User: How can a binder hold a surface where exposed hydrophobic side chains sit among charged groups that need polar partners? My target is a Staphylococcus Mga helix-turn-helix domain-containing protein, and the design is a 77-residue minibinder.

Target: MLIDKLEDYSIQIAELNRRKIRRQIEHLLKNVNLPSPLQHEFYKSQKAYILRVHIQKQALPYLLSFLSFHRITIYQVIRTKFENELFAIDQLAHIERRFDFYIDGLTDPFIKDKVIEVLHQGTKLQMKYTLRKNVLSLTSTLEDVGAILSLLSRHHIDIYQAYAPSQPQAHITRIS

Starting binder: MTQEEFLKELKEIAEKFPSGASLAFLQALTELSKQDISPEELAKIVEQMGKDGYFKNREQAEEIKAVLDRFIKENSN

Predicted complex (target, then binder):
């Protein structure tokens, strides 16, 4: 029997309120080749539609890349148990705030240099960001962060969470 | 080396380090094995995949480079 490290992830996707987009995603999920079966659902959360997936942690970045190559715009990804920590989208869509990208292998210079090169070539040259352990932090709007997430995912950077924290609570630890 | 042997060696290298990038690489190699591609075109595709971010780490990239260089040399005549 496989040892499954399956976890639930909540994925905020642009235009997910449209049935055509949901049908497109269901077709894509049916055709993506994953190590174990993918379970998913769509639901509404505070006027935003969410795709929840039950997936192996290490397969999640491949799914994000697959969706991005098929022109699905992803704004945020978080483990579902922390979904209540997401900001309210209508309050943050047009203002800049910190976004945290959790990237597997970011402490490896090979991956770190690749991430830096991708950001430098694919975005504004003077974008401010920080790298700490497996976290890339940058200041962006929601619209721009969707483009950054797509850029990183299409270069096969292993992102397993990407979101703007709803509150700056110093004692709360994010699980990676 | 044959194209089948080349692709098999690349798959073995990718499987050493499971990751999202390695899953993408394995899928691409599987699709390439189904296609009738010249050795020159296949080598260019694999080289481009490295630039597109498919290699998980430096060790994997170096092993793939060695196999790629051997494949190119043996099929350049």
């Amino acid at each position: 029997m496989l040892i499954d490290k399956l976890e639930d992830y909540s994925i905020q996707i642009a235009e997910l309120n449209r049935r055509k987009i949901r049908r497109q995603i269901e077709h894509l999920l049916k055709n993506v080749n994953l190590p174990s079966p993918l379970q998913h659902e769509f639901y509404k959360s505070q006027k935003a539609y969410i795709l929840r997936v039950h997936i192996q942690k290490q397969a999640l970045p491949y799914l994000l890349s697959f969706l991005s190559f098929h022109r699905i715009t992803i704004y945020q990804v978080i483990r579902t148990k922390f979904e209540n920590e997401l900001f309210a989208i209508d309050q943050l869509a047009h203002i800049e705030r910190r976004f945290d990208f959790y990237i597997d292998g970011l402490t490896d210079p090979f991956i770190k240099d690749k991430v830096i090169e991708v950001l430098h070539q694919g975005t504004k040259l003077q974008m401010k960001y920080t790298l700490r352990k497996n976290v890339l932090s940058l200041t962006s709007t929601l619209e721009d962060v969707g483009a950054i997430l797509s850029l990183l995912s299409r270069h096969h950077i292993d992102i397993y969470q990407a979101y703007a924290p709803s509150q700056p609570q110093a004692h709360i630890t994010r699980i990676s | 080396m044959t194209q089948e042997e080349f692709l098999k060696e690349l798959k073995e290298i990718a499987e050493k380090f499971p990751s999202g990038a390695s899953l993408a690489f394995l899928q691409a190699l599987t699709e390439l094995s189904k296609q009738d591609i010249s050795p020159e075109e296949l080598a260019k595709i694999v080289e481009q995949m490295g630039k597109d971010g498919y290699f998980k780490n430096r060790e994997q990239a170096e092993e793939i480079k060695a196999v790629l260089d051997r494949f190119i040399k043996e099929n350049s005549n």

Advisor: It has to cover the greasy patches while replacing the hydrogen bonds that polar groups make with water. Here the binder uses helix 2, helix 4 and the loop before helix 4. Every structure and outcome below is a model's prediction, with no experiment behind it.

User: Binder G20, in helix 2, hydrogen-bonds through its backbone to target D158. Is predicted binding better after G20S, or not?

Advisor: Not better: it is predicted to be far worse. The mutant cannot be placed reliably, which suggests that even serine crowds this close backbone approach.

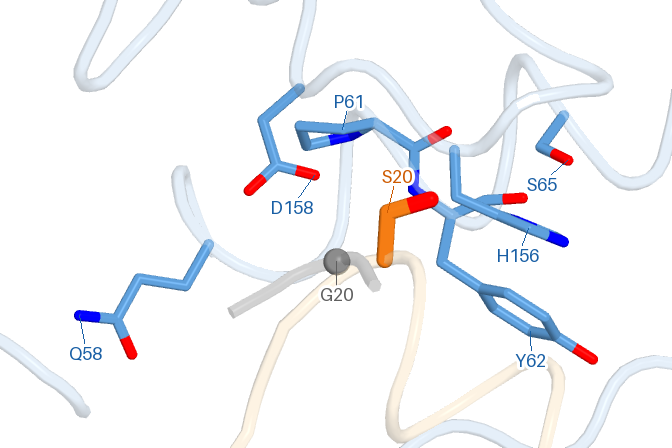
G20S near target Q58, Y62 and D158, with the old side chain gray, the new one orange and target residues blue. Dashes in these pictures mark polar contacts in a single prediction; a bond that most other predictions lack is treated as absent in the text.

User: In the binder's loop, the G53 backbone hydrogen-bonds to target K114, and K56 forms salt bridges with target D104 and D158. How does G53L+K56Q change predicted affinity?

Advisor: It probably lowers it sharply, and the docking becomes uncertain. Leucine may distort the loop, and glutamine lacks the charge for salt bridges, but their effects cannot be separated here.

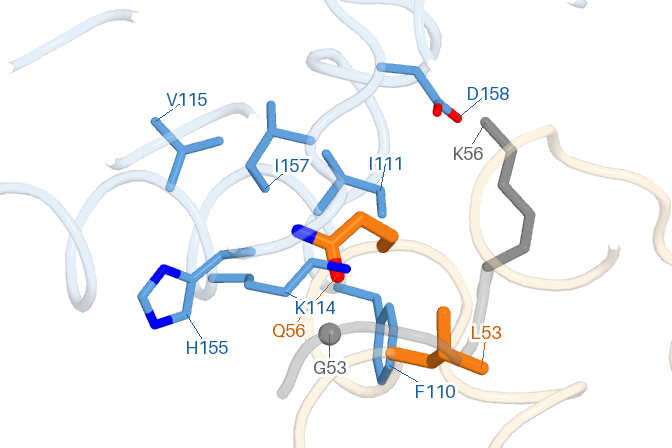
G53L+K56Q overlaid on the earlier pose, near target I111, K114 and D158.

User: Is G53Y, changing only the glycine that bonds to target K114, expected to be a better binder than the current lead?

Advisor: No, a far poorer one in the prediction, with no dependable placement. The loop may need glycine's small size or its unusual backbone angles.

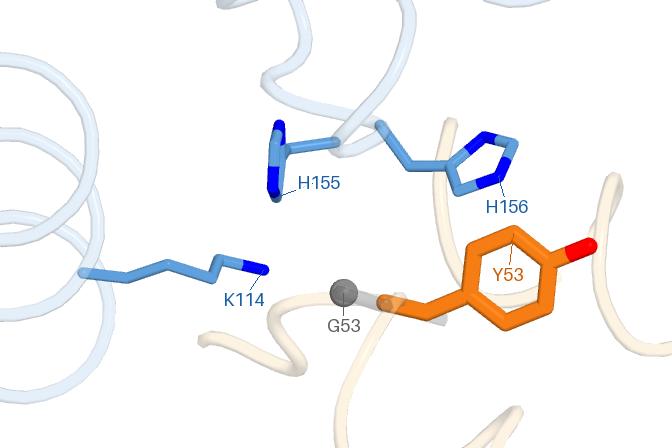
G53Y overlaid on the earlier pose, near target K114, H155 and H156.

User: Binder A24 rests against target Y62 and H156, a helical turn from G20 and its bond to target D158. What is the net effect of G20R+A24M?

Advisor: A large predicted loss in binding. No clear arrangement emerges; either bulky side chain could prop helix 2 away from the target.

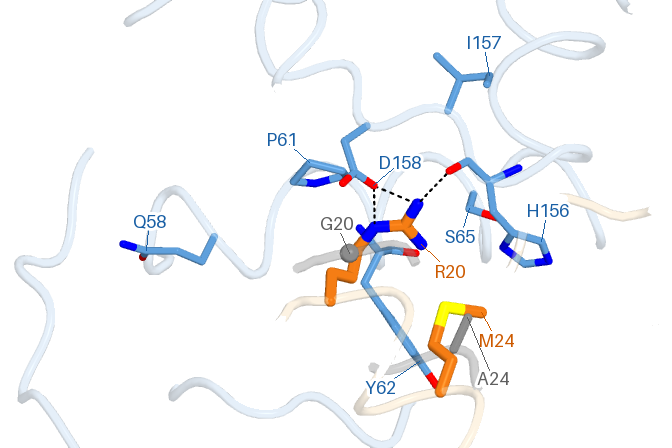
G20R+A24M near target Y62, H156 and D158.

User: Binder Q27, also in helix 2, lies against target N33 and hydrogen-bonds to it. Would Q27E likely compromise the hold?

Advisor: Yes, the modelled hold weakens, and the binder's position becomes doubtful. Glutamate removes the amide's hydrogen-bond donor and adds a charge that may be costly to bury.

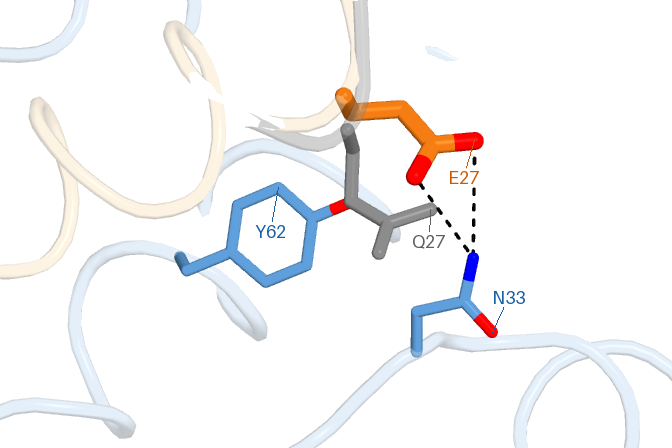
Q27E near target N33 and Y62.

User: Q27M+D36N replaces that same partner of target N33, plus a binder loop residue with no lasting target contact. Is binding better, or not?

Advisor: Better, the prediction says, so this mutant becomes the current lead. M27 gives up the hydrogen bond but lies against both target N33 and Y62, while N36 still makes no regular contact. Flexible, nonpolar methionine meeting an aromatic ring is the likely explanation, although neither mutation is tested alone.

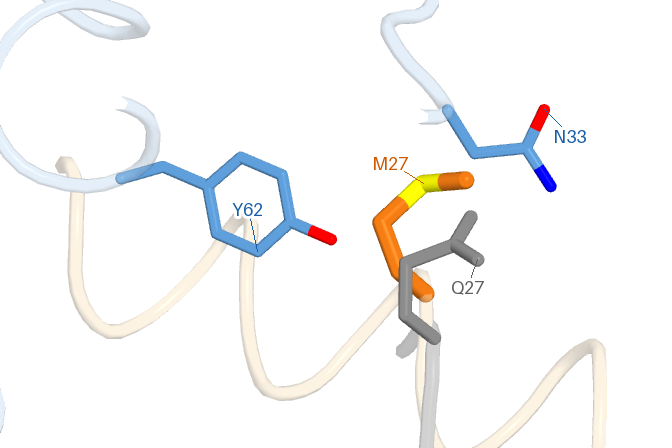
Q27M near target N33 and Y62.

User: In the current lead, K56 makes a salt bridge with target D104. How does K56Y change affinity?

Advisor: It is predicted to raise it greatly, and K56Y joins the current lead. Y56 hydrogen-bonds to target D104 and settles against target I111 and D158. Tyrosine seems to suit this mixed patch because its ring covers nonpolar surface while its hydroxyl serves the carboxylate.

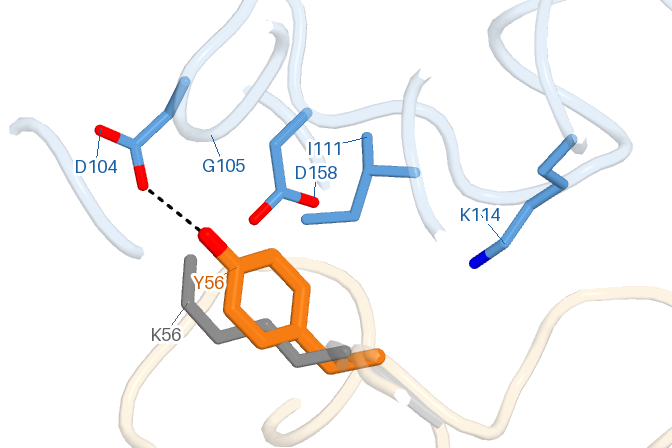
K56Y near target D104, I111 and D158.

User: Binder G20 now has a backbone-to-backbone hydrogen bond with target Q58, besides its bond to target D158. Is the G20R mutant a better binder than the current lead?

Advisor: No, it is computed to be much poorer, and its placement is unreliable. Arginine might seem a match for the nearby aspartate, but it probably has no room where the backbones meet.

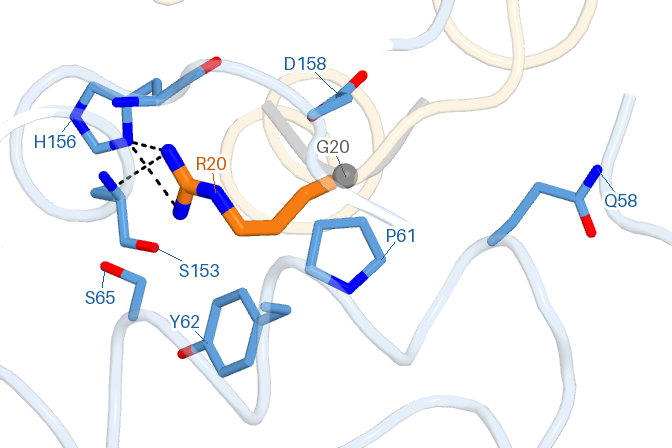
G20R near target Q58, Y62 and D158.

User: Binder Y56 bonds to target D104 and touches target I111 and D158. What is the net effect of Y56F?

Advisor: A net loss in predicted binding. Phenylalanine keeps the ring contacts but loses the hydrogen bond. Since only the hydroxyl is removed, that bond probably supplies part of tyrosine's advantage.

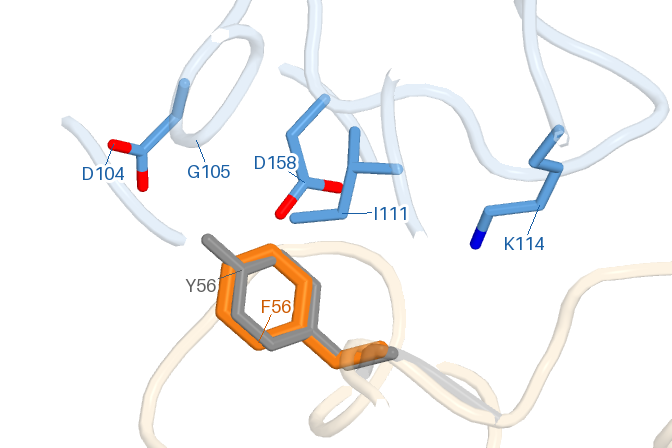
Y56F near target D104, I111 and D158.

User: Binder P18, in a loop, grazes target Q58, while L23 in helix 2 nestles against target P35, A59 and Y62. Would P18T+L23F compromise the hold?

Advisor: Yes, the hold is expected to weaken. T18 brushes target L2 and Q58, and F23 adds target L34 to leucine's contacts. Elsewhere, however, G20 loses its bond to target Q58, A24 leaves target Y62, and M27 leaves target N33. The larger ring or the loss of rigid proline may shift the helix.

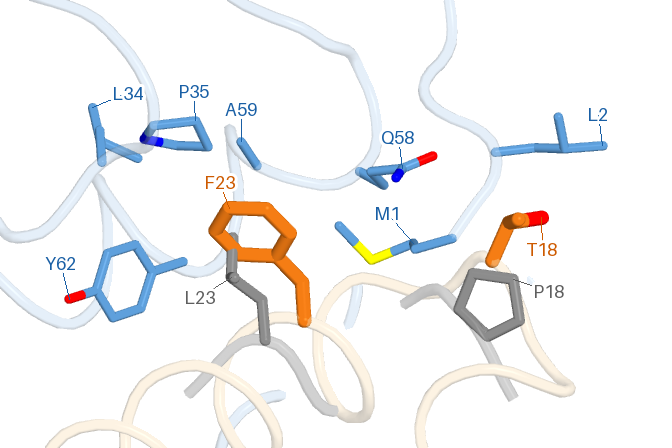
P18T+L23F near target L2, L34, P35, Q58 and Y62.

User: G20T+A24V alters the glycine bonded to target Q58 and D158 and the alanine against target Y62 and H156. Is binding better, or not?

Advisor: It is predicted to be far worse, with no trustworthy docking. Both replacements branch next to the backbone, which probably suits neither the helix nor its tight fit.

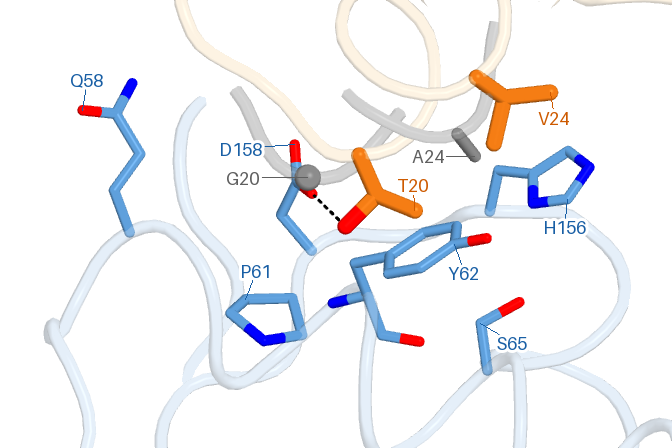
G20T+A24V near target Q58, Y62, H156 and D158.

User: How does A24V alone, at that contact with target Y62 and H156, change affinity?

Advisor: Predicted affinity falls steeply. Valine still touches both residues, but G20 loses its bond to target Q58, L23 parts from target Y62, and binder Y54 loses its bond to target H156. Two extra methyl groups appear enough to wedge the surfaces apart.

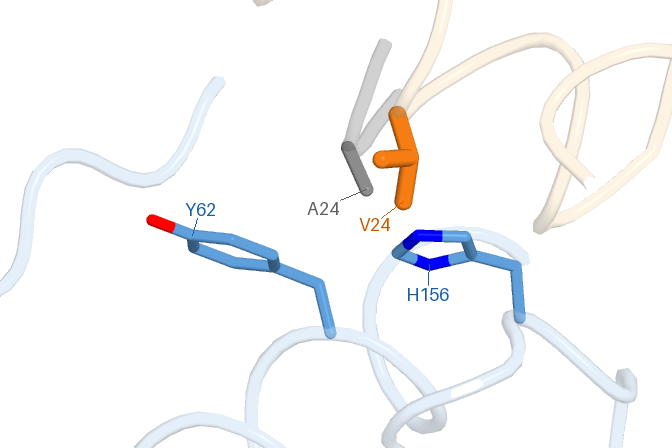
A24V near target Y62 and H156.

User: Y54, in the binder's loop, both leans on target H156 and hydrogen-bonds to it. Does Y54L make a better binder than the current lead?

Advisor: No, a poorer one by prediction. Leucine still touches the histidine but makes no hydrogen bond. The missing hydroxyl, the missing flat ring or both could account for the loss.

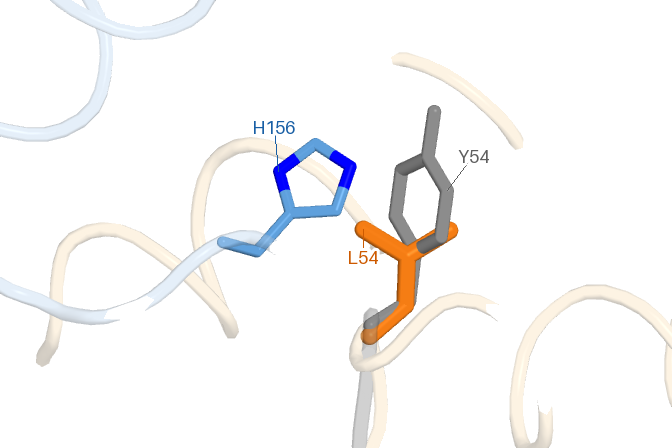
Y54L near target H156.

User: Binder S19, just before helix 2, lightly contacts target Q58 and D158, and D52 in helix 3 skims target R154, H155 and H156. What is the net effect of S19D+D52P?

Advisor: A large computed loss in binding, leaving the placement unresolved. The new aspartate may repel target D158, and proline may disrupt helix 3; either could be responsible.

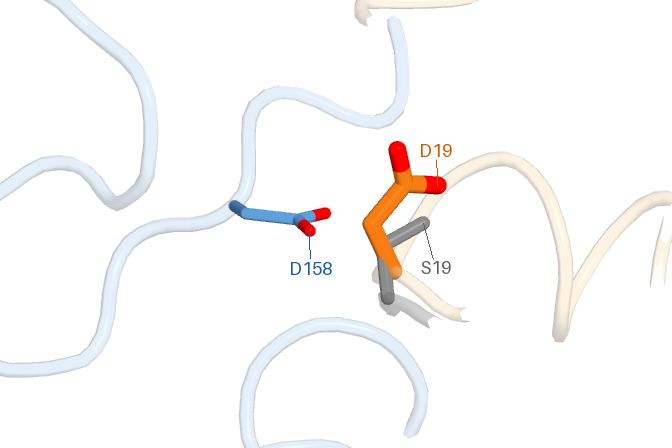
S19D overlaid on the earlier pose, near target D158.

User: Binder L23 sits against target P35, A59 and Y62, while K51 in helix 3 only just reaches target H155. Would L23A+K51E compromise the hold?

Advisor: Yes, severely, according to the prediction. A23 keeps target P35 and Y62 but loses A59, and E51 has no persistent target contact. Reduced hydrophobic coverage is a plausible cause, though the charge reversal may contribute.

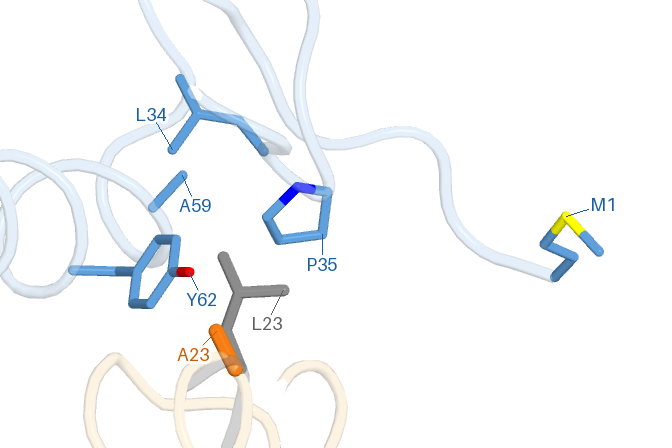
L23A near target P35, A59 and Y62.

User: Binder E15, in helix 1, has a glancing contact with target M1. Is binding better after E15K, or not?

Advisor: Not better; predicted binding is about unchanged, so the current lead keeps E15. Lysine finds no regular partner on the target, suggesting that charge matters little at this edge.

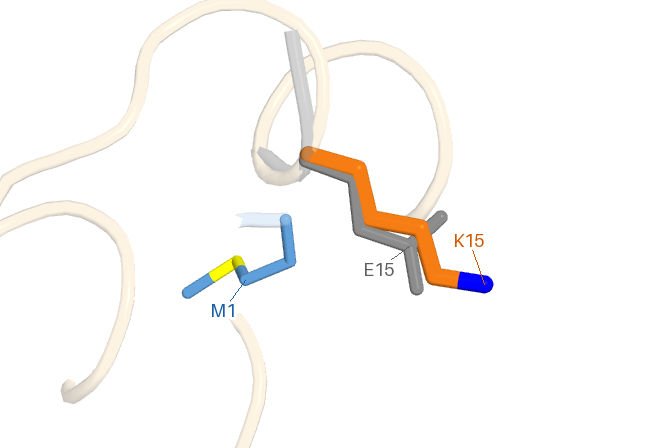
E15K near target M1.

User: G20S+Y56K changes the glycine bonded to target Q58 and D158 and the tyrosine contacting target D104, I111 and D158. How does it change affinity?

Advisor: It is expected to lower it greatly, and no convincing arrangement emerges. Crowding at binder position 20 and losing the ring at 56 probably both contribute, since earlier single mutations favor glycine over serine and tyrosine over lysine.

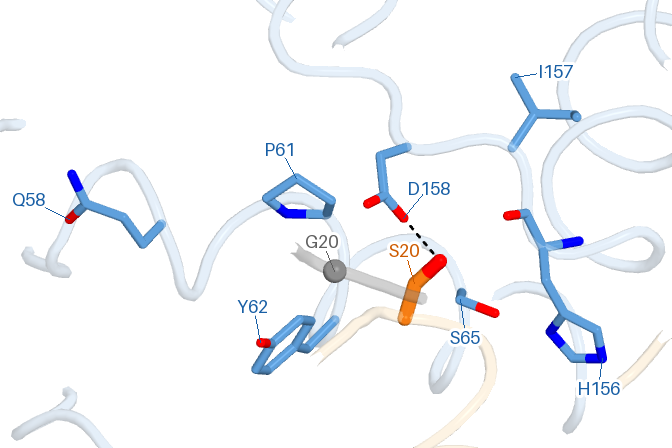
G20S near target Q58, Y62 and D158.

User: Which design is best overall?

Advisor: The one carrying Q27M+D36N+K56Y. It is predicted to bind far better than the start, with a confidently modelled interface.

Final binder: MTQEEFLKELKEIAEKFPSGASLAFLMALTELSKQNISPEELAKIVEQMGKDGYFYNREQAEEIKAVLDRFIKENSN

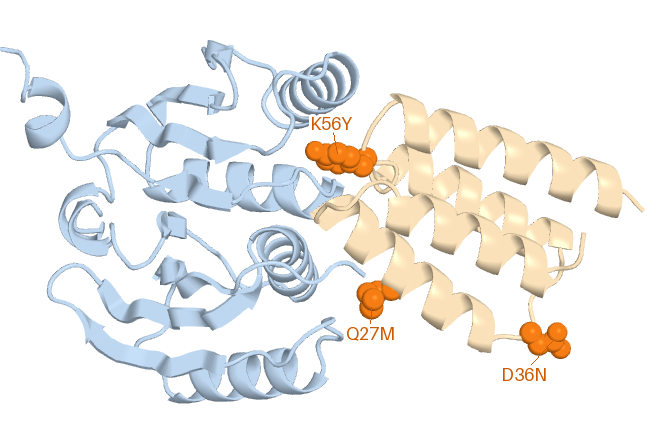
The final complex, with the target pale blue, the binder pale orange and side chains that differ from the start as orange spheres.

User: What does this target want from a binder?

Advisor: The predictions favor a closely seated helix 2. Glycine at binder position 20 bonds through its backbone to target Q58 and D158, with the binder's A21 backbone also reaching D158, and alanine at 24 fits against target Y62 and H156. Beside these small residues go nonpolar ones: leucine at 23 for target P35, A59 and Y62, and methionine at 27 for target N33 and Y62, though both preferences rest on paired mutations.

In the binder's loop, they favor glycine at 53, whose backbone joins that of F55 in bonding to target K114, and tyrosines at 54 and 56, which combine ring contacts with hydrogen bonds to target H156 and D104, respectively. Binder R58 and A61 in helix 4 cover target F110, but alternatives there are untested.

They disfavor added bulk at binder positions 20, 24 and 53, glutamate at 27, and replacing either tyrosine with a purely nonpolar side chain.